Scientist: The target is a YokE-like PH domain-containing protein from Flavobacteriaceae.

Target sequence: MEHIFEAFQNSFQPDEKAIFIANVKDEKNEEGDLMLTNKRMVFYPAKPKEIYDVLFINIDLIDTVTRTEKGLIVSSGDKKGTYEIEHLKEDFIQKLKGLNANIQLS

Starting minibinder: NSSSSSSSSSAARFDKKLEIAFLIDNVFDDLLIIAKKIKKSGFKEEGDKLYKRLTEEQDKLYRLVDDAQ

Backbone model:
């Protein structure tokens, strides 16, 4: 059972469900779980020290997704998440575009 | 490190803080989407100001939750 799913399932909105969960590394090379629901993206680091270590980005507020060599960057206003997610990268992007077709890919 | 020591009481408190942060995210996301709609409706300056204020207030709330006992 994915730790991030158990941490947040009781706080989901009524129609919210998890679509994608993967273990990833962030830009600081720290491991964590990246979860996509039908409402938002959540990054939950393996060893969080404070709430600011957890990132929430609403799918309807995502501006761009940028492909990188090892993964992707998701940008929403001033929020940005950078993740290594090599072989699951295109599956994640396809799921995001399915939820919000207005996301700019680069 | 700035985190509190690991204990079952500490872990339960952090989990509760996370639940509150998630709920704050729910509310502010709706407000931020409205601010974007205001910008698209021809009120760009006021929508930009609202968006910025909402993100600043959301950040303040996260800090208060993070600092709570």
């Amino acid at each position: 059972m994915e730790h991030i799913f158990e941490a947040f399932q009781n706080s989901f909105q009524p129609d919210e469900k998890a679509i994608f969960i993967a273990n990833v590394k962030d830009e600081k090379n720290e491991e964590g779980d990246l979860m996509l629901t039908n409402k938002r993206m959540v990054f939950y680091p393996a060893k969080p020290k404070e709430i600011y270590d957890v990132l929430f980005i609403n799918i309807d507020l995502i501006d761009t997704v940028t492909r990188t060599e090892k993964g992707l960057i998701v940008s929403s206003g001033d929020k940005k998440g950078t993740y290594e997610i090599e072989h699951l990268k295109e599956d994640f992007i396809q799921k995001l575009k399915g939820l919000n077709a207005n996301i700019q890919l680069s | 490190n700035s985190s509190s020591s690991s204990s079952s009481s500490s872990a339960a408190r952090f989990d509760k803080k996370l639940e509150i942060a998630f709920l704050i995210d729910n509310v502010f996301d709706d407000l931020l989407i409205i601010a974007k709609k205001i910008k698209k409706s021809g009120f760009k300056e006021e929508g930009d100001k609202l968006y910025k204020r909402l993100t600043e207030e959301q950040d303040k709330l996260y800090r208060l939750v993070d600092d709570a006992q």

All structures and binding effects here are computed rather than measured.

Does L18R in the binder favour or disfavour binding?

Colleague: It is predicted to disfavour binding. L18, on the binder's first helix, rests against target F8, Y44 and V54. With arginine, the binder cannot be placed reliably, probably because this hydrophobic patch accommodates a charge poorly.

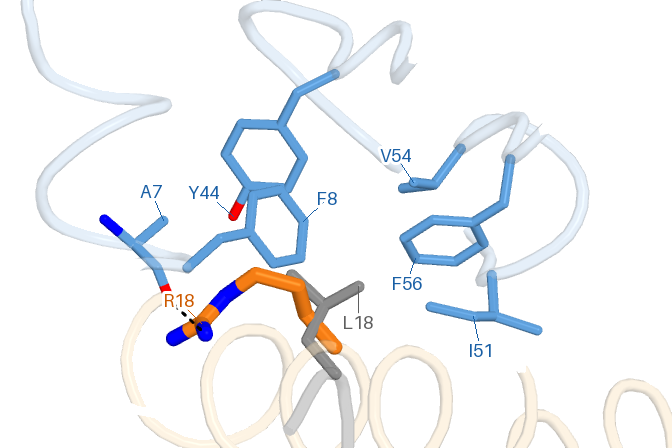
L18R beside target F8, Y44 and V54, with the old side chain gray, the new one orange and target residues blue. The close-ups each come from a single predicted structure, whose polar contacts are dashed; some don't hold up in repeat predictions, and the text doesn't count them.

Scientist: Does D25N damage binding?

Colleague: It doesn't; predicted binding is stable, and D25 stays. This first-helix aspartate forms a salt bridge with target R40 and lies against F56. Asparagine keeps the F56 contact and hydrogen-bonds to R40, so the charge seems dispensable here.

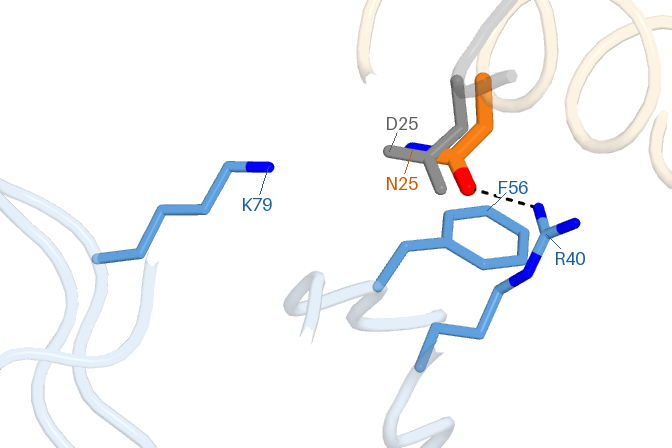
D25N with target R40, F56 and K79.

Scientist: Does the design bind better with D29N?

Colleague: No, about the same in the prediction, so it isn't kept. Binder D29 hydrogen-bonds to target N58 and touches N58 and L61. Asparagine retains only the packing against N58, while binder D66 gains a hydrogen bond to the target's Y52 backbone, which may compensate.

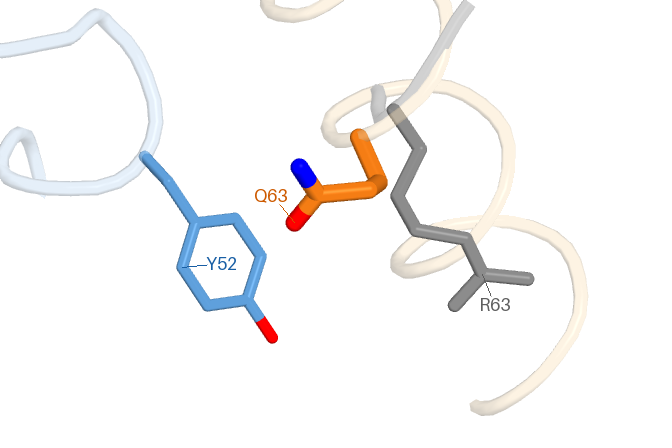
Scientist: Is K17E+L23R+Y51F+R63Q favourable?

Colleague: It is predicted to be unfavourable. Beforehand, binder R63 lies against target Y52 and shares a backbone hydrogen bond with it. Binder K17 and Y51 only graze target I51 and L61 respectively, and binder L23 has no consistent partner. The variant has no dependable placement, so I can't single out a cause.

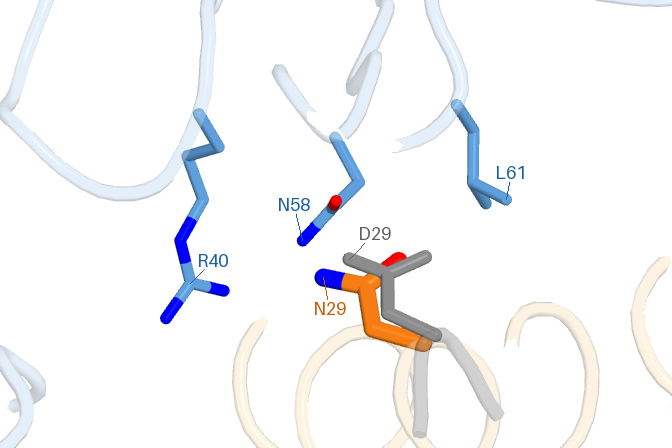
Scientist: Does Y62L, on the second helix, harm binding?

Colleague: It doesn't; predicted binding improves, making this the best design so far. Leucine touches target I51 and Y52, just as tyrosine does. Elsewhere, binder F22 gains a backbone hydrogen bond with target R40, and binder D59 stops packing against target Y52. The smaller hydrophobic side chain may let the helices settle more comfortably.

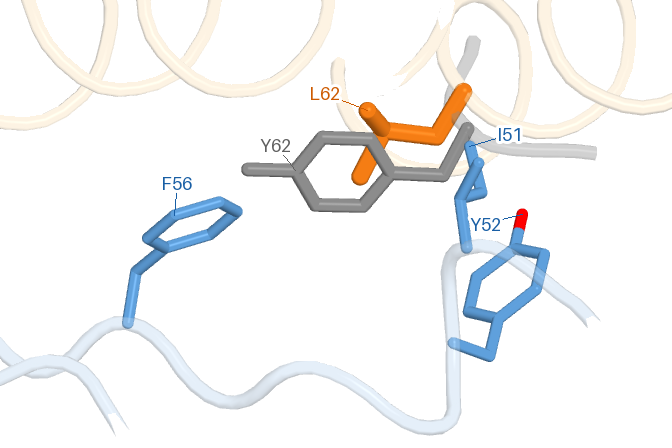
Y62L with target I51, Y52 and F56.

Scientist: Building on Y62L, is binding better with F14Y+F22L+N26Y+D66W?

Colleague: No, it is predicted to be far worse. Before the change, binder F14 sits against target P48, E50 and I51, and binder F22 covers a patch including target F8, F12 and F56. Binder N26 hydrogen-bonds to target S11 and R40, and binder D66 to target I51. Afterwards no reliable arrangement emerges. The added rings may crowd the interface, but the individual effects can't be separated.

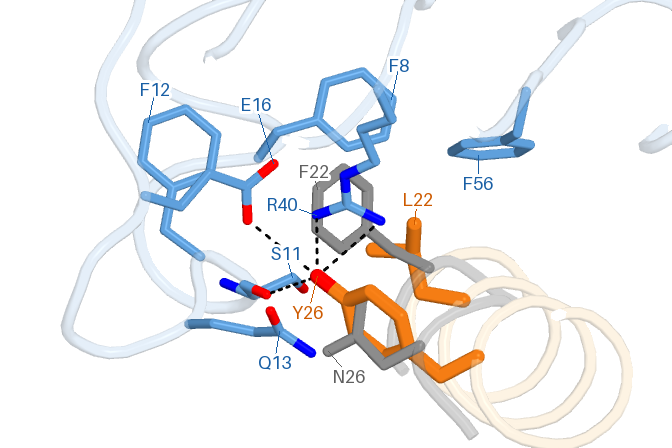
F22L and N26Y with target F8, S11, F12, Q13, R40 and F56.

Scientist: Does F14R+L18M+L32F+I33L help or hinder binding?

Colleague: It greatly hinders predicted binding. Binder R14 hydrogen-bonds to the target's P48 backbone but gives up phenylalanine's packing against E50 and I51. Binder M18 reaches more neighbours, and L33 keeps isoleucine's partners. Binder F32 only brushes target L61, where leucine packs, and binder K36 loses its salt bridge to target D63. These losses may outweigh the gains.

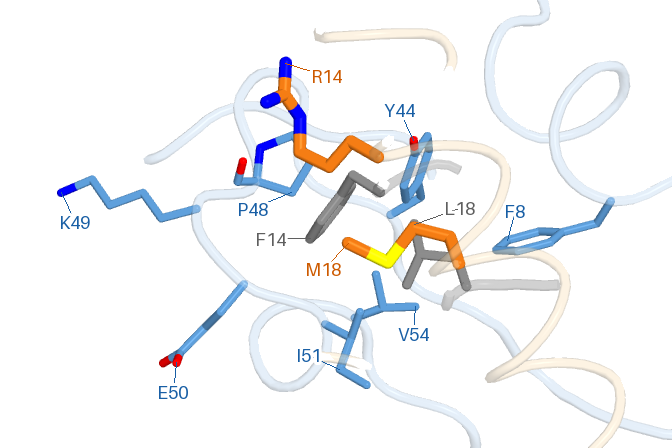
L18M and F14R with target F8, Y44, P48, E50, I51 and V54.

Scientist: Does binding suffer with L18V+F22H+I33R+L62Q?

Colleague: It does, severely, in the prediction. Binder L18, F22, I33 and L62 all supply hydrophobic packing, against target residues including V54, F8, L61 and I51. The variant has no trustworthy position on the target. Shrinking L18 while making the others polar or charged plausibly removes too much nonpolar surface.

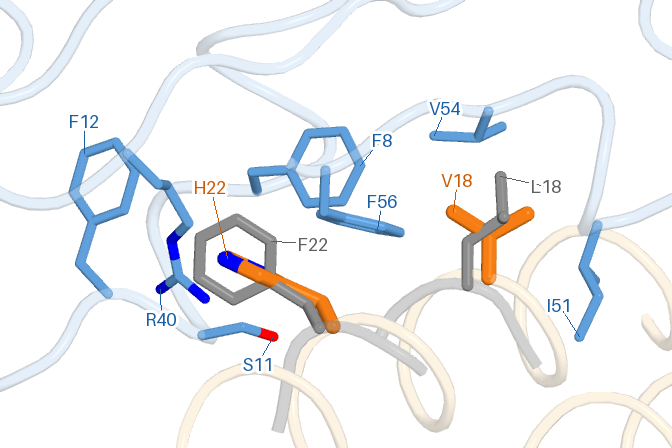
F22H and L18V with target F8, F12, I51, V54 and F56.

Scientist: Does the design bind better with D66Q?

Colleague: Yes, it is predicted to, and D66Q joins Y62L in the best design so far. Near the end of the second helix, binder D66 puts a negative charge close to target E50. Glutamine keeps the hydrogen bond to the target's I51 backbone and the packing against I51 and Y52, and also rests against E50. Relief of charge repulsion is the likely benefit.

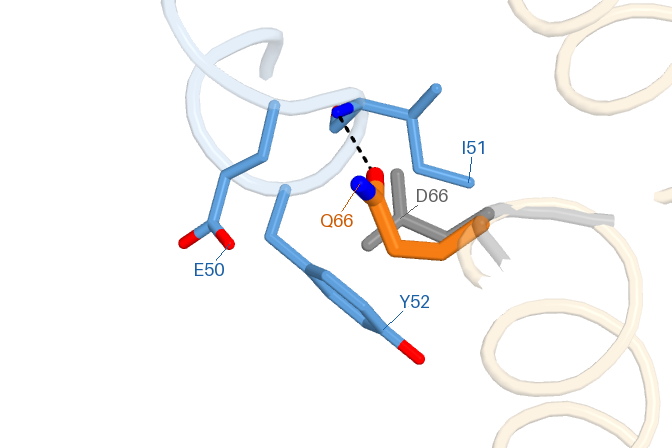
D66Q with target E50, I51 and Y52.

Scientist: Does A11R favour or disfavour binding?

Colleague: It is predicted to do neither, and isn't carried forward. Binder A11 has no lasting contact, and arginine merely skims target H3, apparently too lightly to matter.

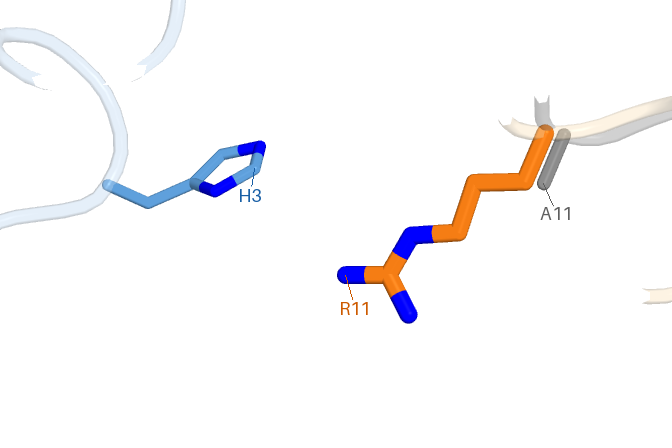
A11R with target H3.

Scientist: Is F22I damaging?

Colleague: It isn't; modelled binding holds steady, and the best design so far is unchanged. Isoleucine keeps phenylalanine's contacts with target F8, S11 and F56 but loses those with F12 and R40. Binder L18 and A21 also shed some packing. A branched hydrophobic side chain appears sufficient here.

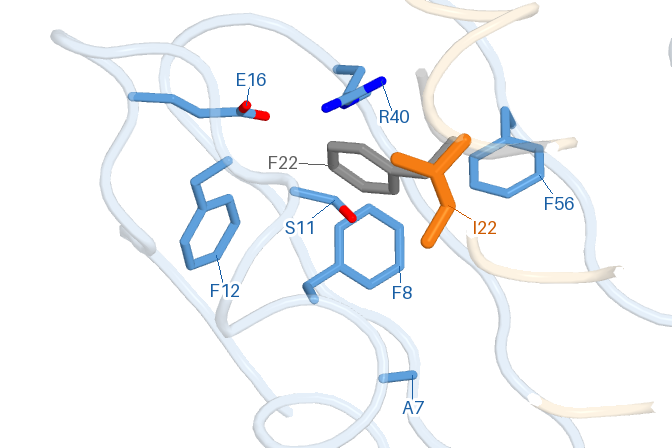
F22I with target F8, S11, F12, R40 and F56.

Scientist: Is binding better with E19A+F22I+D29S+Q58R?

Colleague: Yes, predicted binding is better, and all four enter the best design so far. Binder Q58 has no regular partner, whereas R58 forms a salt bridge with target D78, despite the positive K79 nearby. Binder A19 remains marginal, I22 packs as in the previous trial, and S29 touches target N58 without aspartate's hydrogen bond. Binder Y51 gains contact with target G77, and binder K36 a hydrogen bond to the target's D60 backbone. The new salt bridge may contribute, but this trial doesn't isolate it.

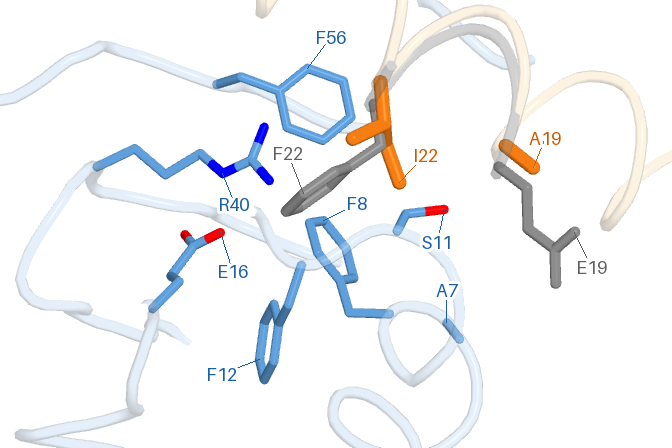
F22I and E19A with target A7, F8, S11 and F56.

Scientist: Does N26Y+I33Q+Y51K+L62M work for or against binding?

Colleague: Strongly against, the prediction says. Binder Y26 trades asparagine's hydrogen bond to target R40 for contact with Q13. Binder K51 loses tyrosine's packing against target G77 and D78, and its hydrogen bond to D78. Binder Q33 adds a hydrogen bond to target N58, and binder M62 still touches target I51, but binder K36 loses its salt bridge. Several losses could share the blame.

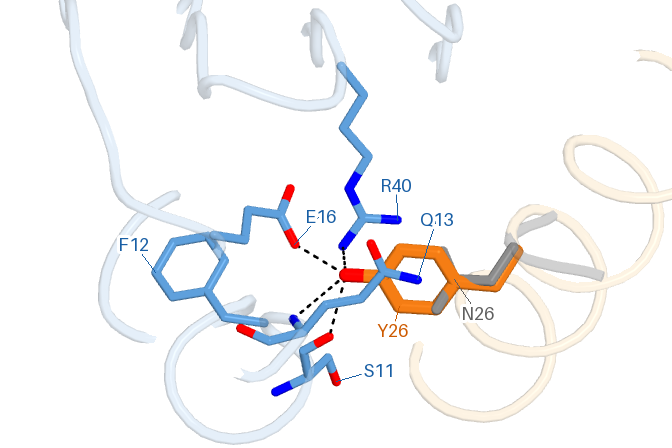
N26Y with target S11, Q13 and R40.

Scientist: Does N26D impair binding?

Colleague: It doesn't; computed binding is stable, and N26 stays. The hydrogen bond to target R40 becomes a salt bridge. The cost of drawing a charge out of water may offset the extra attraction.

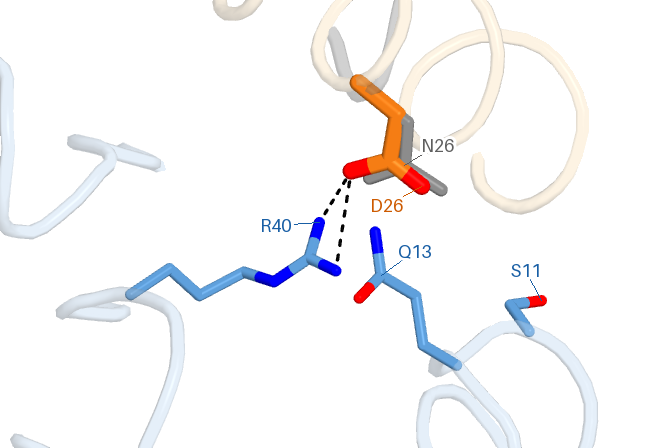
N26D with target S11, Q13 and R40.

Scientist: Does A19S+R58K+L62I+R63Q make it bind better?

Colleague: No, it is expected to bind far worse. Binder K58 lacks arginine's salt bridge to target D78 yet remains near K79, and binder Y51 loses its hold on target G77 and D78. Binder residue 62 shifts from target I51 to Y52, binder Q63 adds contacts with that same tyrosine, and binder S19 stays peripheral. Disengaging from the target's D78 loop may explain the drop.

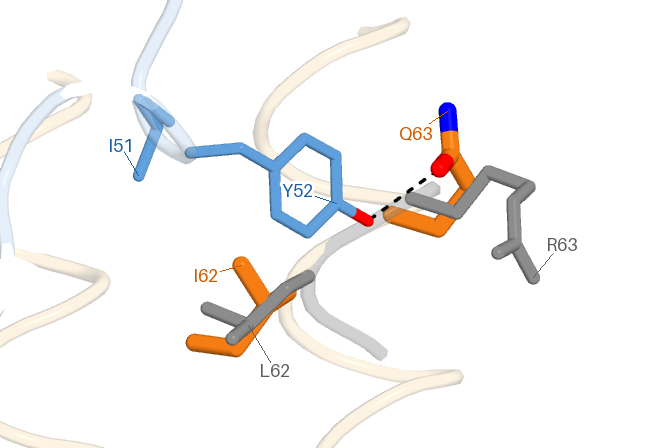
L62I and R63Q with target I51 and Y52.

Scientist: Is K17W favourable or unfavourable?

Colleague: It is predicted to be highly unfavourable. Both lysine and tryptophan hardly reach target I51, so the local contacts don't explain it. Binder Y51 again lets go of target G77 and D78, suggesting an indirect effect on how the binder sits.

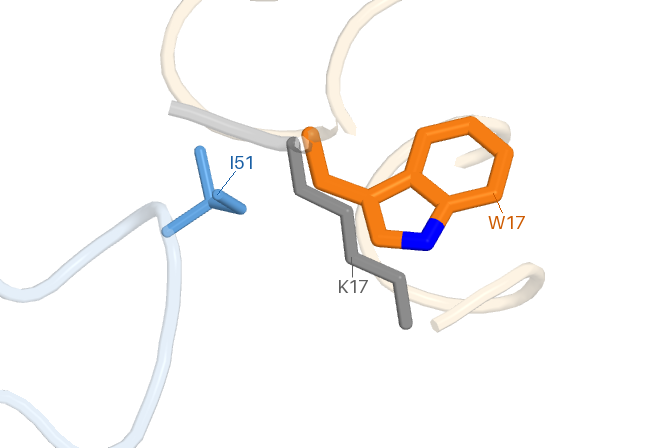
K17W with target I51.

Scientist: Does E57I damage binding?

Colleague: It doesn't; predicted binding is about the same, and E57 stays. Neither side chain at this second-helix position makes sustained contact with the target, which probably explains the indifference.

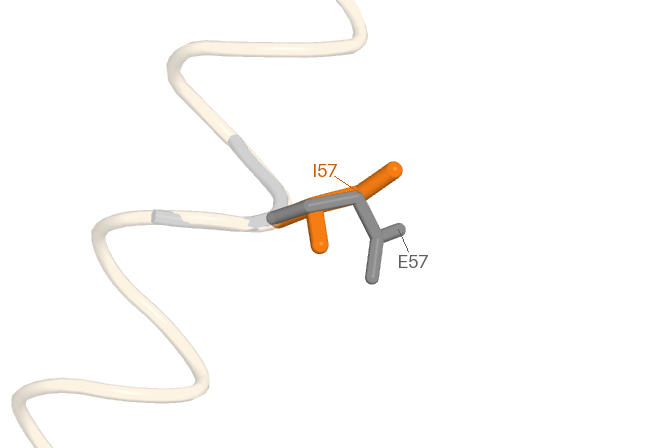
E57I, with no target residue close enough to be drawn.

Scientist: Does the design bind better with K36D?

Colleague: No, it is predicted to bind worse. Binder K36 forms a salt bridge with target D63, hydrogen-bonds to the D60 backbone and lies against L61. Aspartate keeps only a faint touch on L61. It seems too short, and unsuitably charged for this acidic patch.

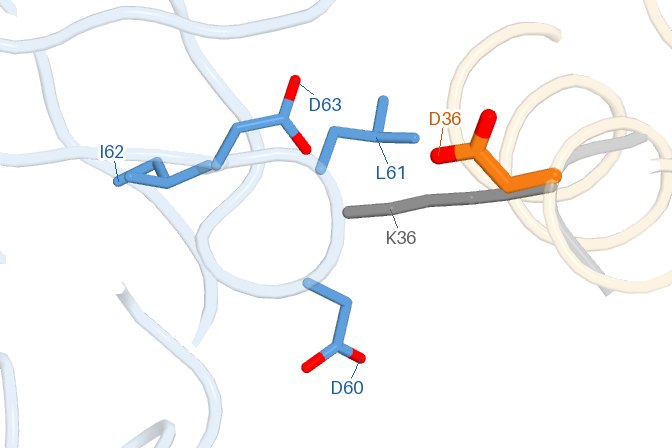
K36D with target D60, L61, I62 and D63.

Scientist: Which design is best overall?

Colleague: The one carrying E19A+F22I+D29S+Q58R+Y62L+D66Q. It is predicted to bind far better than the start, and its interface is modelled with confidence.

Final sequence: NSSSSSSSSSAARFDKKLAIAILIDNVFSDLLIIAKKIKKSGFKEEGDKLYKRLTEERDKLLRLVQDAQ

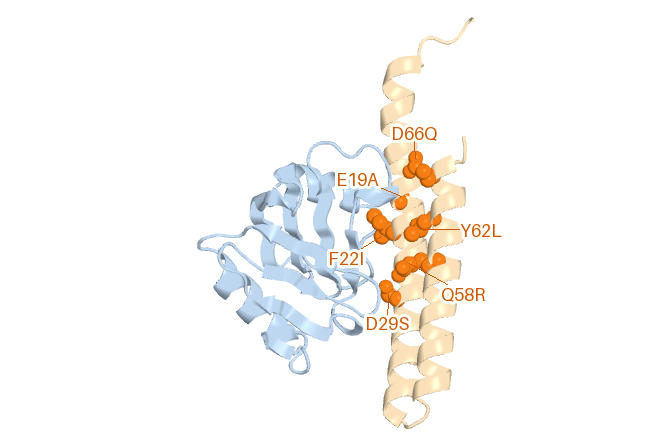
The final complex, with the target pale blue, the binder pale orange and side chains that differ from the start as orange spheres.

Scientist: What does this target want from a binder?

Colleague: The predictions favour a hydrophobic face on the first helix: binder F14 against target P48 and I51, binder L18 against target Y44, V54 and F56, isoleucine or phenylalanine at binder position 22 against target F8 and F56, and binder L32 and I33 against target L61. Between them, binder positions 25, 26 and 29 accept small polar side chains, neutral or acidic.

On the second helix, they favour leucine at 62 against target I51 and neutral glutamine at 66 beside target E50. The target's aspartates appear to suit complementary partners: binder K36 for D63, and binder Y51 and R58 for D78.

They argue against arginine at binder position 18, acidic residues at 36 or 66, tryptophan at 17, and combinations that make the hydrophobic face polar or loosen the hold on the target's D78 loop.